Side-chain swaps in a nanobody modelled against ribosomal RNA small subunit methyltransferase D

Target, from a Gammaproteobacteria bacterium: MKSLHLSITAGNLRSRKVHYYQLSSLRPTKTYVRELIFNVCRVENYFNVLDLFAGSGILSAESISRGAKSAHLVESDRSICNKISEEFNKLNISNYEIHNKDVLKFLANESTNDYHMIYIDPPYNKQIIKEVYNLLAAKKFTKNNKYLYFEHSKQIEDASLLDLISVDYKIIKNLSIGGVSYTIAEKREK

Starting nanobody, numbered sequentially along the chain: EVQLLESGGGLVQPGGSLRLSCAASGRTDNIISMAWFRQAPGKERELVSEIFVGGETEYADSVKGRFTISRDNSKNTLYLQMNSLKPEDTAVYYCNAVRWEGPISRDYWGQGTLVTVSS

Predicted structure:
């Protein structure tokens, strides 16, 4: 199986590489977008990260490199999960958990609500993002959340998704490149 | 507003070369990326190559190794060097720019320039 790599952009693992399988279903977040996320969303040393649809694991690796307390990764493909574990071991990253589960099943069975950064990067269309977000809110994952990041194919329903999230979050960046929308949102203060 | 003007299209034999240019004018500050797309008759528009403000580039698999994207920031001009051209490269080539408009990005498109590769 062919392997590609990504470079971590900052923090204590800066310039270290994360390798991932070359799969049509696996499109890692571009370097510009990763830098945008972490320039806008300052990682604090108490941050717990939830990486839904983890893929290459690069967003979690970037978060940990910048000082996040922990990262919990959810990925439904076992071979991808094993690859993430192998790469994180090579990087001496130990403050993580990988859950080989469907994201909706994971969220339905999990009861934590202390994720300060939540990443939602599904391989499919934005209608799963609404379902994921509604479950996050219903299960109180958003209660103590600070930042939400999601990406999806650009669609007519972008406005309805952003309207839904805007009830509890301020949209601070919305970038559209090449038919993909990238959104960074910050939890509103009460 | 960003205005994009393509040039350099034309008729070329298989194996030949062309260099496309796209001059950007207007509000060219805060451009995030510039790209070349192409649309062949009866097909959907597809990404050919993209360059980000930091210099990172991407290429469609079908053109990798043959095409080179570059940008001259002092002239706000995007280039596509097309070598080893094939009949399947025949298409209208479009320049694209993505710019921050406050917290939201916006796409801008040129009118396109025709490239024909035939013997």
């Amino acid at each position: 199986m062919k392997s590609l790599h990504l470079s971590i952009t900052a923090g204590n693992l800066r310039s270290r590489k994360v390798h991932y399988y070359q799969l049509s279903s696996l499109r890692p977040t571009k370097t510009y977008v990763r830098e945008l996320i972490f320039n806008v969303c300052r990682v604090e040393n108490y941050f717990n990260v939830l990486d839904l649809f983890a893929g290459s694991g690069i967003l979690s690796a970037e978060s940990i490199s910048r000082g996040a307390k922990s990262a919990h990764l959810v990925e439904s493909d076992r071979s991808i999960c094993n690859k993430i574990s192998e790469e994180f071991n090579k990087l001496n990253i130990s403050n993580y958990e990988i859950h080989n589960k469907d994201v909706l099943k994971f969220l339905a069975n999990e009861s934590t609500n202390d994720y300060h950064m939540i990443y939602i990067d599904p391989p499919y269309n934005k209608q799963i993002i609404k379902e994921v977000y509604n479950l996050l809110a219903a299960k109180k994952f958003t209660k103590n959340n600070k930042y939400l990041y999601f990406e999806h194919s650009k669609q007519i329903e972008d406005a309805s998704l952003l309207d839904l999230i805007s009830v509890d979050y301020k949209i601070i960046k919305n970038l559209s490149i090449g038919g993909v929308s990238y959104t960074i949102a910050e939890k509103r203060e009460k | 507003e960003v205005q994009l003007l393509e040039s350099g299209g034309g008729l070329v034999q298989p194996g030949g070369s062309l260099r496309l240019s796209c001059a950007a004018s207007g509000r060219t500050d805060n451009i995030i990326s510039m790209a070349w797309f192409r649309q062949a008759p009866g097909k959907e528009r597809e990404l050919v190559s993209e360059i980000f403000v930091g210099g990172e580039t991407e290429y469609a698999d079908s053109v990798k190794g043959r095409f080179t994207i570059s940008r001259d920031n002092s002239k706000n001009t995007l280039y596509l060097q097309m070598n080893s051209l094939k009949p399947e490269d025949t298409a209208v080539y479009y320049c694209n720019a993505v710019r921050w408009e406050g917290p939201i990005s916006r796409d801008y498109w040129g009118q396109g320039t025709l490239v024909t590769v035939s013997s």

Every structure and outcome below was computed, and none was measured in an assay.

1. The pair p.Ser33Asp/p.Gly102Phe was predicted to destabilize the complex severely relative to the starting nanobody, the first template. Ser33 in CDR1 had only grazed target Ile177, as Gly102 in CDR3 had grazed target Lys173. No reliable pose emerged. A charge beside isoleucine or a ring replacing flexible glycine could each have been responsible.

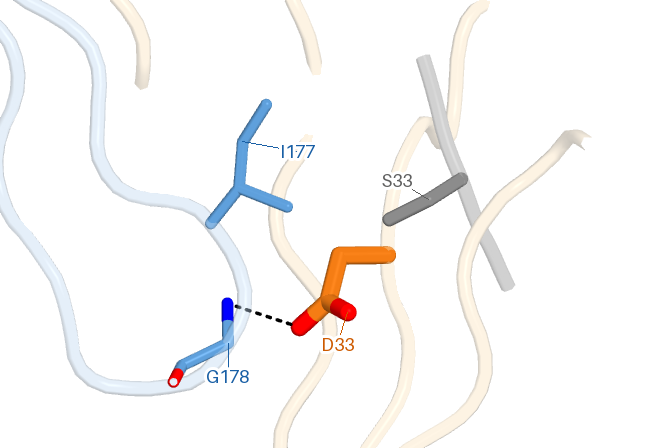
The p.Ser33Asp swap near target Ile177 and Gly178, with the old side chain gray, the new one orange and target residues blue. Dashes in these pictures mark polar contacts in a single prediction; a bond that most other predictions lack is treated as absent in the text.

2. Alone, p.Ser33Ala was predicted to diminish binding. Alanine, like serine, scarcely reached target Ile177. Elsewhere, binder Ile32 shifted from target Leu175 to Ile177, binder Trp100 lost target Tyr32 and Leu36, and binder Glu56 gained contacts with target Lys30 and Thr31. These mixed changes offered no clear explanation.

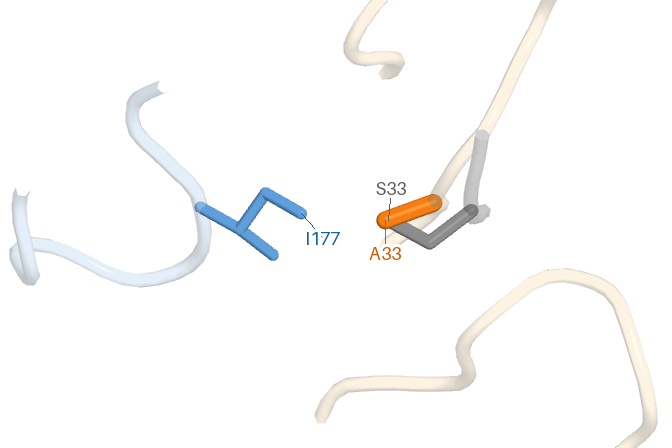
The p.Ser33Ala swap near target Ile177.

3. The CDR3 design p.Pro103Arg/p.Ser105Asp was expected to reduce affinity sharply. Both original residues had formed backbone hydrogen bonds with Asn174 in a target strand, and Ser105 had also rested against target Leu175 and bonded to the backbone of target Ser176. The new complex could not be placed reliably. Charged side chains may have disturbed this close pairing, though their effects were not separated.

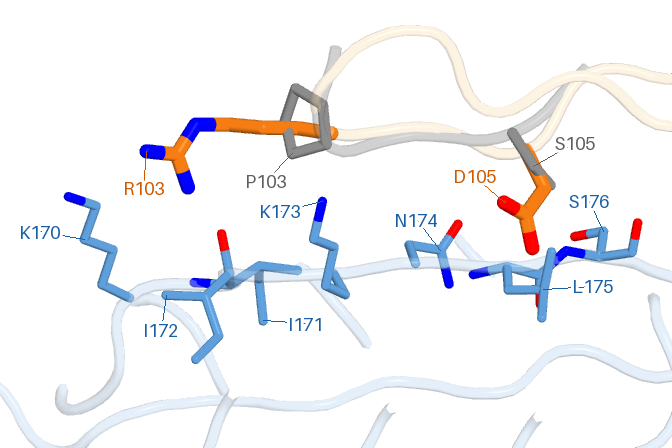
The p.Pro103Arg/p.Ser105Asp design laid onto the template's pose, beside target Lys170 through Ser176.

4. With p.Ile32Leu/p.Phe52Leu, binding was predicted to be greatly impaired. In the template, Ile32 of CDR1 lay against target Tyr32 and Leu175, and Phe52 of CDR2 against target Lys30, Tyr32 and Ile177. Both replacements were hydrophobic, yet no dependable pose resulted, suggesting that shape mattered at one or both sites.

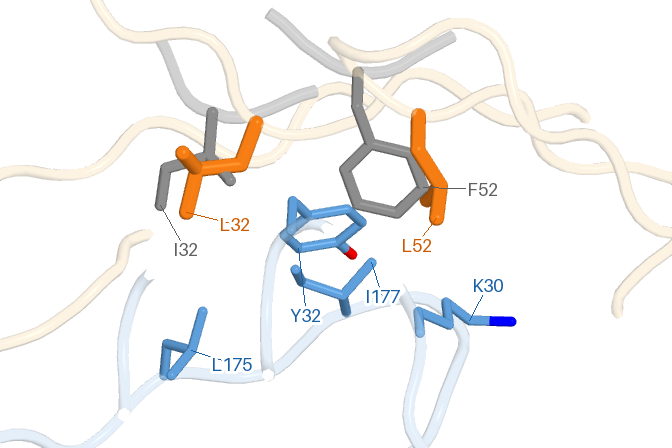
The p.Ile32Leu/p.Phe52Leu swaps among target Lys30, Tyr32, Leu175 and Ile177.

5. The single swap p.Phe52Ala was predicted to be very harmful. The model settled on no trustworthy arrangement. A methyl group presumably could not fill the space where the ring had bridged target Lys30, Tyr32 and Ile177.

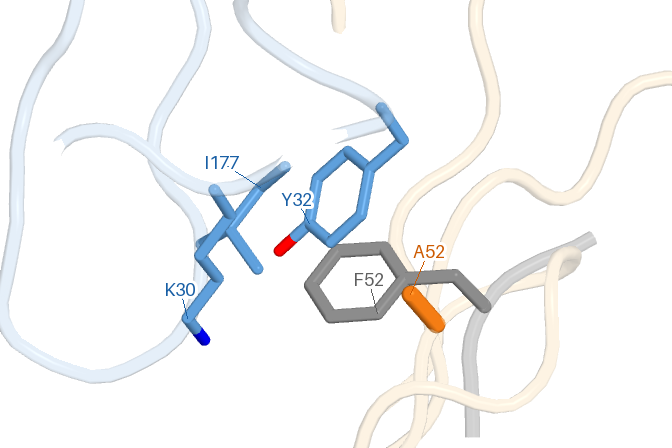
The p.Phe52Ala swap near target Lys30, Tyr32 and Ile177.

6. In CDR3, p.Asp107Asn was predicted to destabilize the complex markedly. Aspartate had formed a salt bridge with target Lys154, and its neutral counterpart yielded no reliable pose. Losing that attraction may have mattered in this template, although an effect on the loop's own shape was also possible.

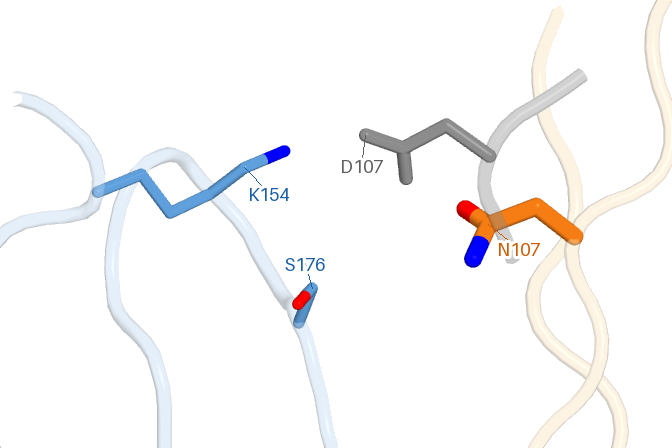
The p.Asp107Asn swap near target Lys154 and Ser176.

7. Together, p.Ile104Tyr/p.Asp107Glu were expected to enhance affinity, and this design became the template. Tyr104 in CDR3 leaned on target Asn174, as isoleucine had. The longer Glu107 gave up the salt bridge to target Lys154 and instead hydrogen-bonded to the backbone of target Gly178. The bridge was therefore dispensable here, but neither swap could be credited alone.

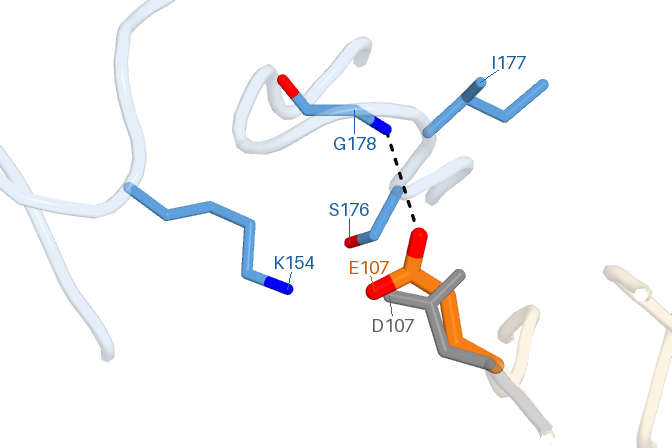
The p.Asp107Glu swap near target Lys154, Ser176, Ile177 and Gly178.

8. The swap p.Pro103Ile was predicted to boost binding and was carried into the template. Isoleucine preserved the backbone hydrogen bond with target Asn174 and added a contact with target Ile172, while binder Glu58 drew against target Lys30. A branched hydrophobic residue, well suited to extended backbone, probably complemented the target strand better than proline.

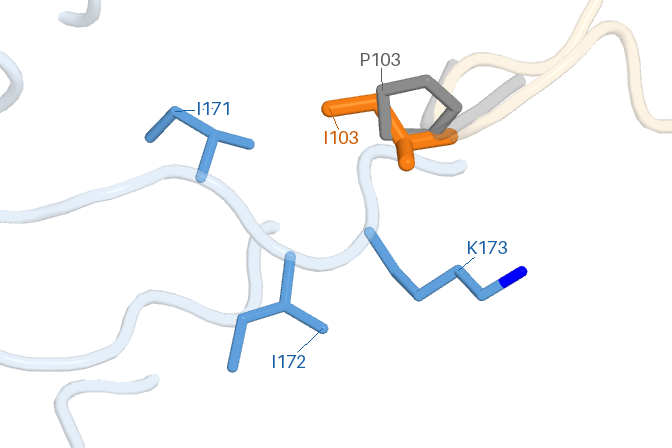
The p.Pro103Ile swap beside target Ile171, Ile172 and Lys173.

9. Combining p.Phe52Asp/p.Trp100Leu was predicted to impair binding. Asp52 retained target Tyr32 but lost Lys30 and Ile177. Trp100 in CDR3 had hydrogen-bonded to target Tyr32 and covered Leu36 and Lys173 through Leu175, whereas leucine merely brushed Lys173 and Leu175. Binder Val98 also left target Ile177. New contacts from binder Gly102 and Ile103 to target Lys173 apparently did not compensate, and the cost could not be assigned to either swap.

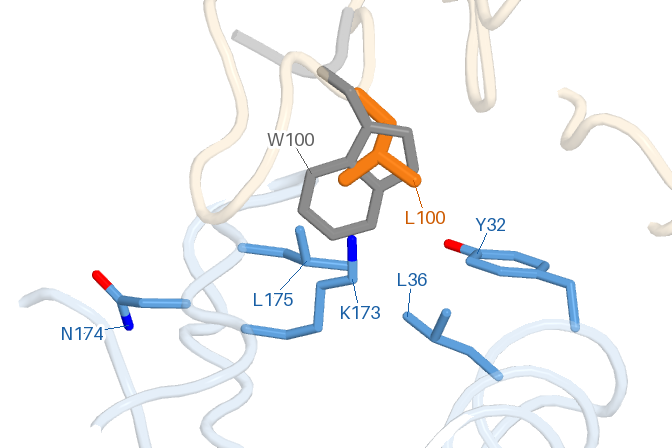
The p.Trp100Leu swap near target Tyr32, Leu36, Lys173, Asn174 and Leu175.

10. Affinity was expected to be much reduced by p.Ile32Thr. Isoleucine had nestled against target Tyr32 and Leu175, and threonine gave no credible pose. Since threonine kept the branching but was smaller and polar, the site probably needed more hydrophobic bulk.

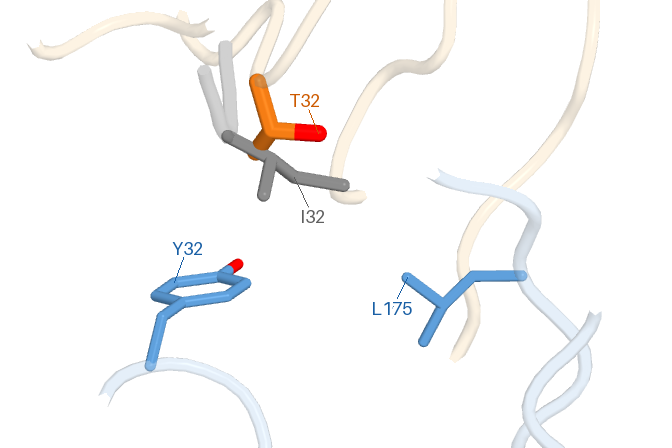
The p.Ile32Thr swap near target Tyr32 and Leu175.

11. The design p.Ser105Ala/p.Glu107Lys was predicted to diminish binding steeply. Ala105 kept the backbone bond to target Asn174 and the contact with Leu175 but, lacking a hydroxyl, lost the bond to the Ser176 backbone. Glu107 had only skimmed target Ser176 through Gly178 in this template. Lysine lay against Ser176 and brought a positive charge close to target Lys154. The missing bond, the repulsion or both could have accounted for the result.

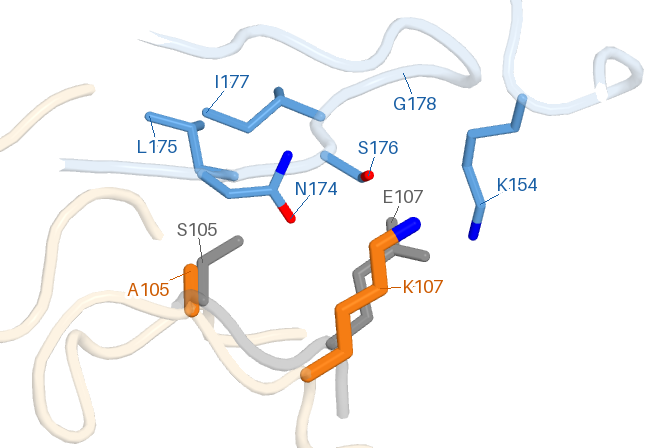
The p.Ser105Ala/p.Glu107Lys swaps near target Lys154 and Asn174 through Gly178.

12. The pair p.Glu58Asp/p.Trp100Pro was predicted to stabilize the complex substantially, making it the new template. The shorter Asp58 in CDR2 kept the salt bridge with target Lys30 without lying against it. Pro100 held none of tryptophan's contacts and made no lasting ones of its own. Framework Phe37 reached target Gly178, and binder Glu56 gained contacts with target Lys30 and the Thr31 backbone. Meanwhile, binder Ile32, Phe52 and Ser105 lost their contact with target Leu175, contact with target Tyr32 and backbone bond with target Asn174, respectively. Proline may have stiffened CDR3 and let the nanobody reseat, but the contacts did not readily explain so large a gain, and neither swap was tested alone.

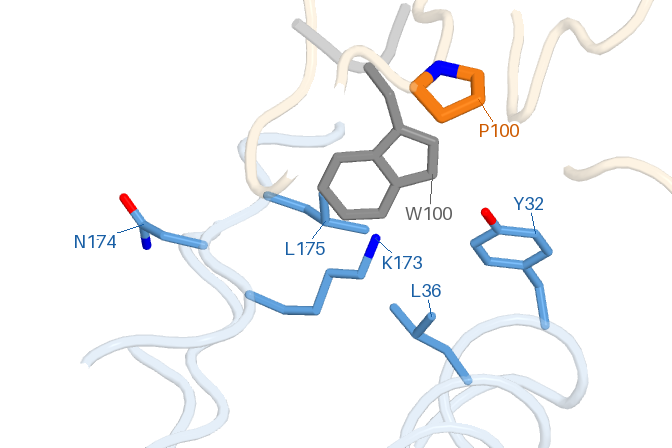
The p.Trp100Pro swap near target Tyr32, Leu36, Lys173, Asn174 and Leu175.

13. Introducing p.Ser33Arg/p.Ile103Tyr was predicted to be highly harmful. Arg33 pressed against target Ile177, which serine had hardly reached. Tyr103 kept the backbone bond with target Asn174 but traded Ile172 for Lys173. Binder Glu50 gained a salt bridge with target Lys30, while binder Phe37 left target Gly178 and binder Glu56 no longer lay against target Lys30 and Thr31. The added bulk at either position may have displaced the nanobody.

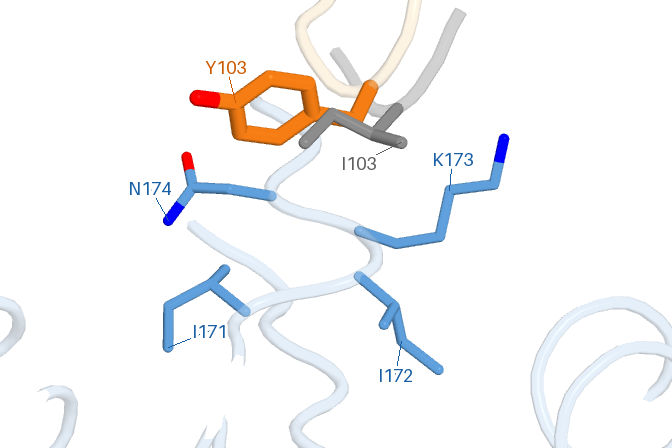
The p.Ile103Tyr swap beside target Ile171 through Asn174.

14. The double swap p.Asp58Gln/p.Glu107Ser was predicted to be harmless, with no clear benefit, so the template was retained. Gln58 replaced the salt bridge to target Lys30 with a hydrogen bond. Ser107, like glutamate, only brushed target Ser176, and binder Ile32 gained target Ile177. Neither negative charge appeared essential in this template.

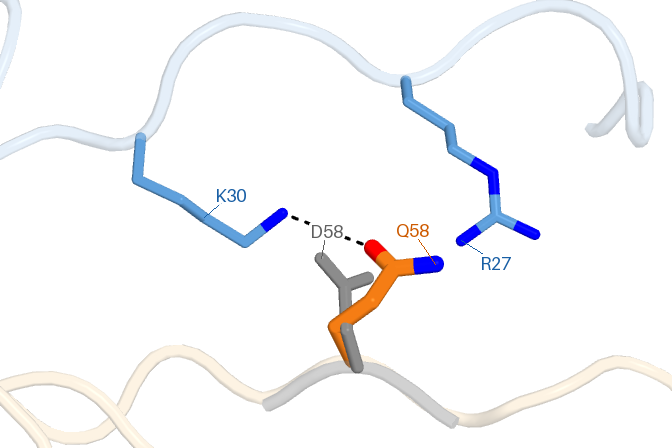
The p.Asp58Gln swap near target Arg27 and Lys30.

15. The swap p.Phe52Glu was predicted to impair binding severely. Glutamate stayed against target Lys30 and hydrogen-bonded to the backbone of target Tyr32, but lost Ile177. Binder Val53 parted from target Tyr32, and binder Glu56 no longer rested on target Lys30 and Thr31. Even with a new salt bridge from binder Glu50 to target Lys30, polar contacts seemed a poor substitute for the ring.

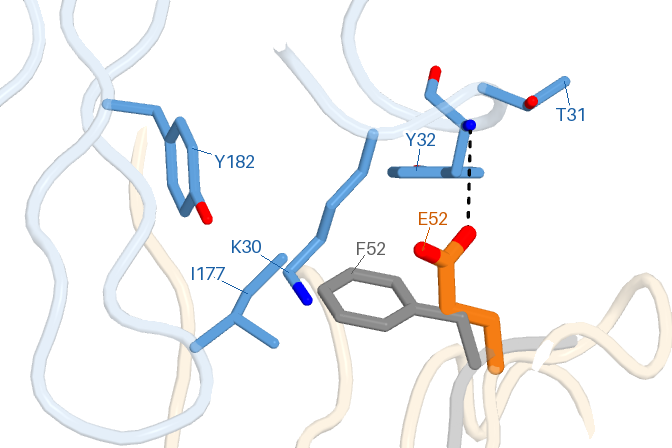
The p.Phe52Glu swap among target Lys30, Thr31, Tyr32, Ile177 and Tyr182.

Design 12 was the best overall. It carried p.Glu58Asp/p.Trp100Pro/p.Pro103Ile/p.Ile104Tyr/p.Asp107Glu and was predicted to improve binding greatly over the start, with a confidently modelled interface.

Final nanobody: EVQLLESGGGLVQPGGSLRLSCAASGRTDNIISMAWFRQAPGKERELVSEIFVGGETDYADSVKGRFTISRDNSKNTLYLQMNSLKPEDTAVYYCNAVRPEGIYSREYWGQGTLVTVSS

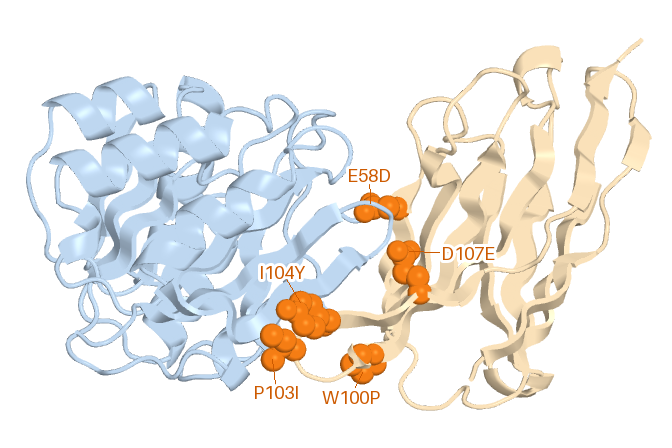
The final complex, with the target pale blue, the binder pale orange and side chains differing from the start as orange spheres.

The predictions favored a binder that gripped both the target's Lys30 to Tyr32 segment and its strand around Ile172 to Ile177. Hydrophobic binder residues held the center: Ile32 and Val53 on target Tyr32, Phe52 on target Lys30 and Ile177, and Val98 on Ile177. Polar partners suited the edge, with binder Glu56 bonding to target Thr31 and aspartate or glutamine at binder position 58 meeting target Lys30. Along the strand, the models favored backbone pairing with target Asn174, a branched hydrophobic residue at binder position 103 against target Ile172, and binder Ser105 bonding to the target Ser176 backbone. Binder Tyr104 and Pro100 belonged to favorable pairs, without individual proof of benefit.

The predictions argued against replacing binder Phe52, making Ile32 smaller and polar, or changing Ser33, since every such design fared worse. Evidence against charged residues at binder positions 103 and 105, or a positive charge at 107 beside target Lys154, came only from paired swaps. Position 107 also depended on context, as asparagine was predicted to be very harmful at the start while serine was tolerated later.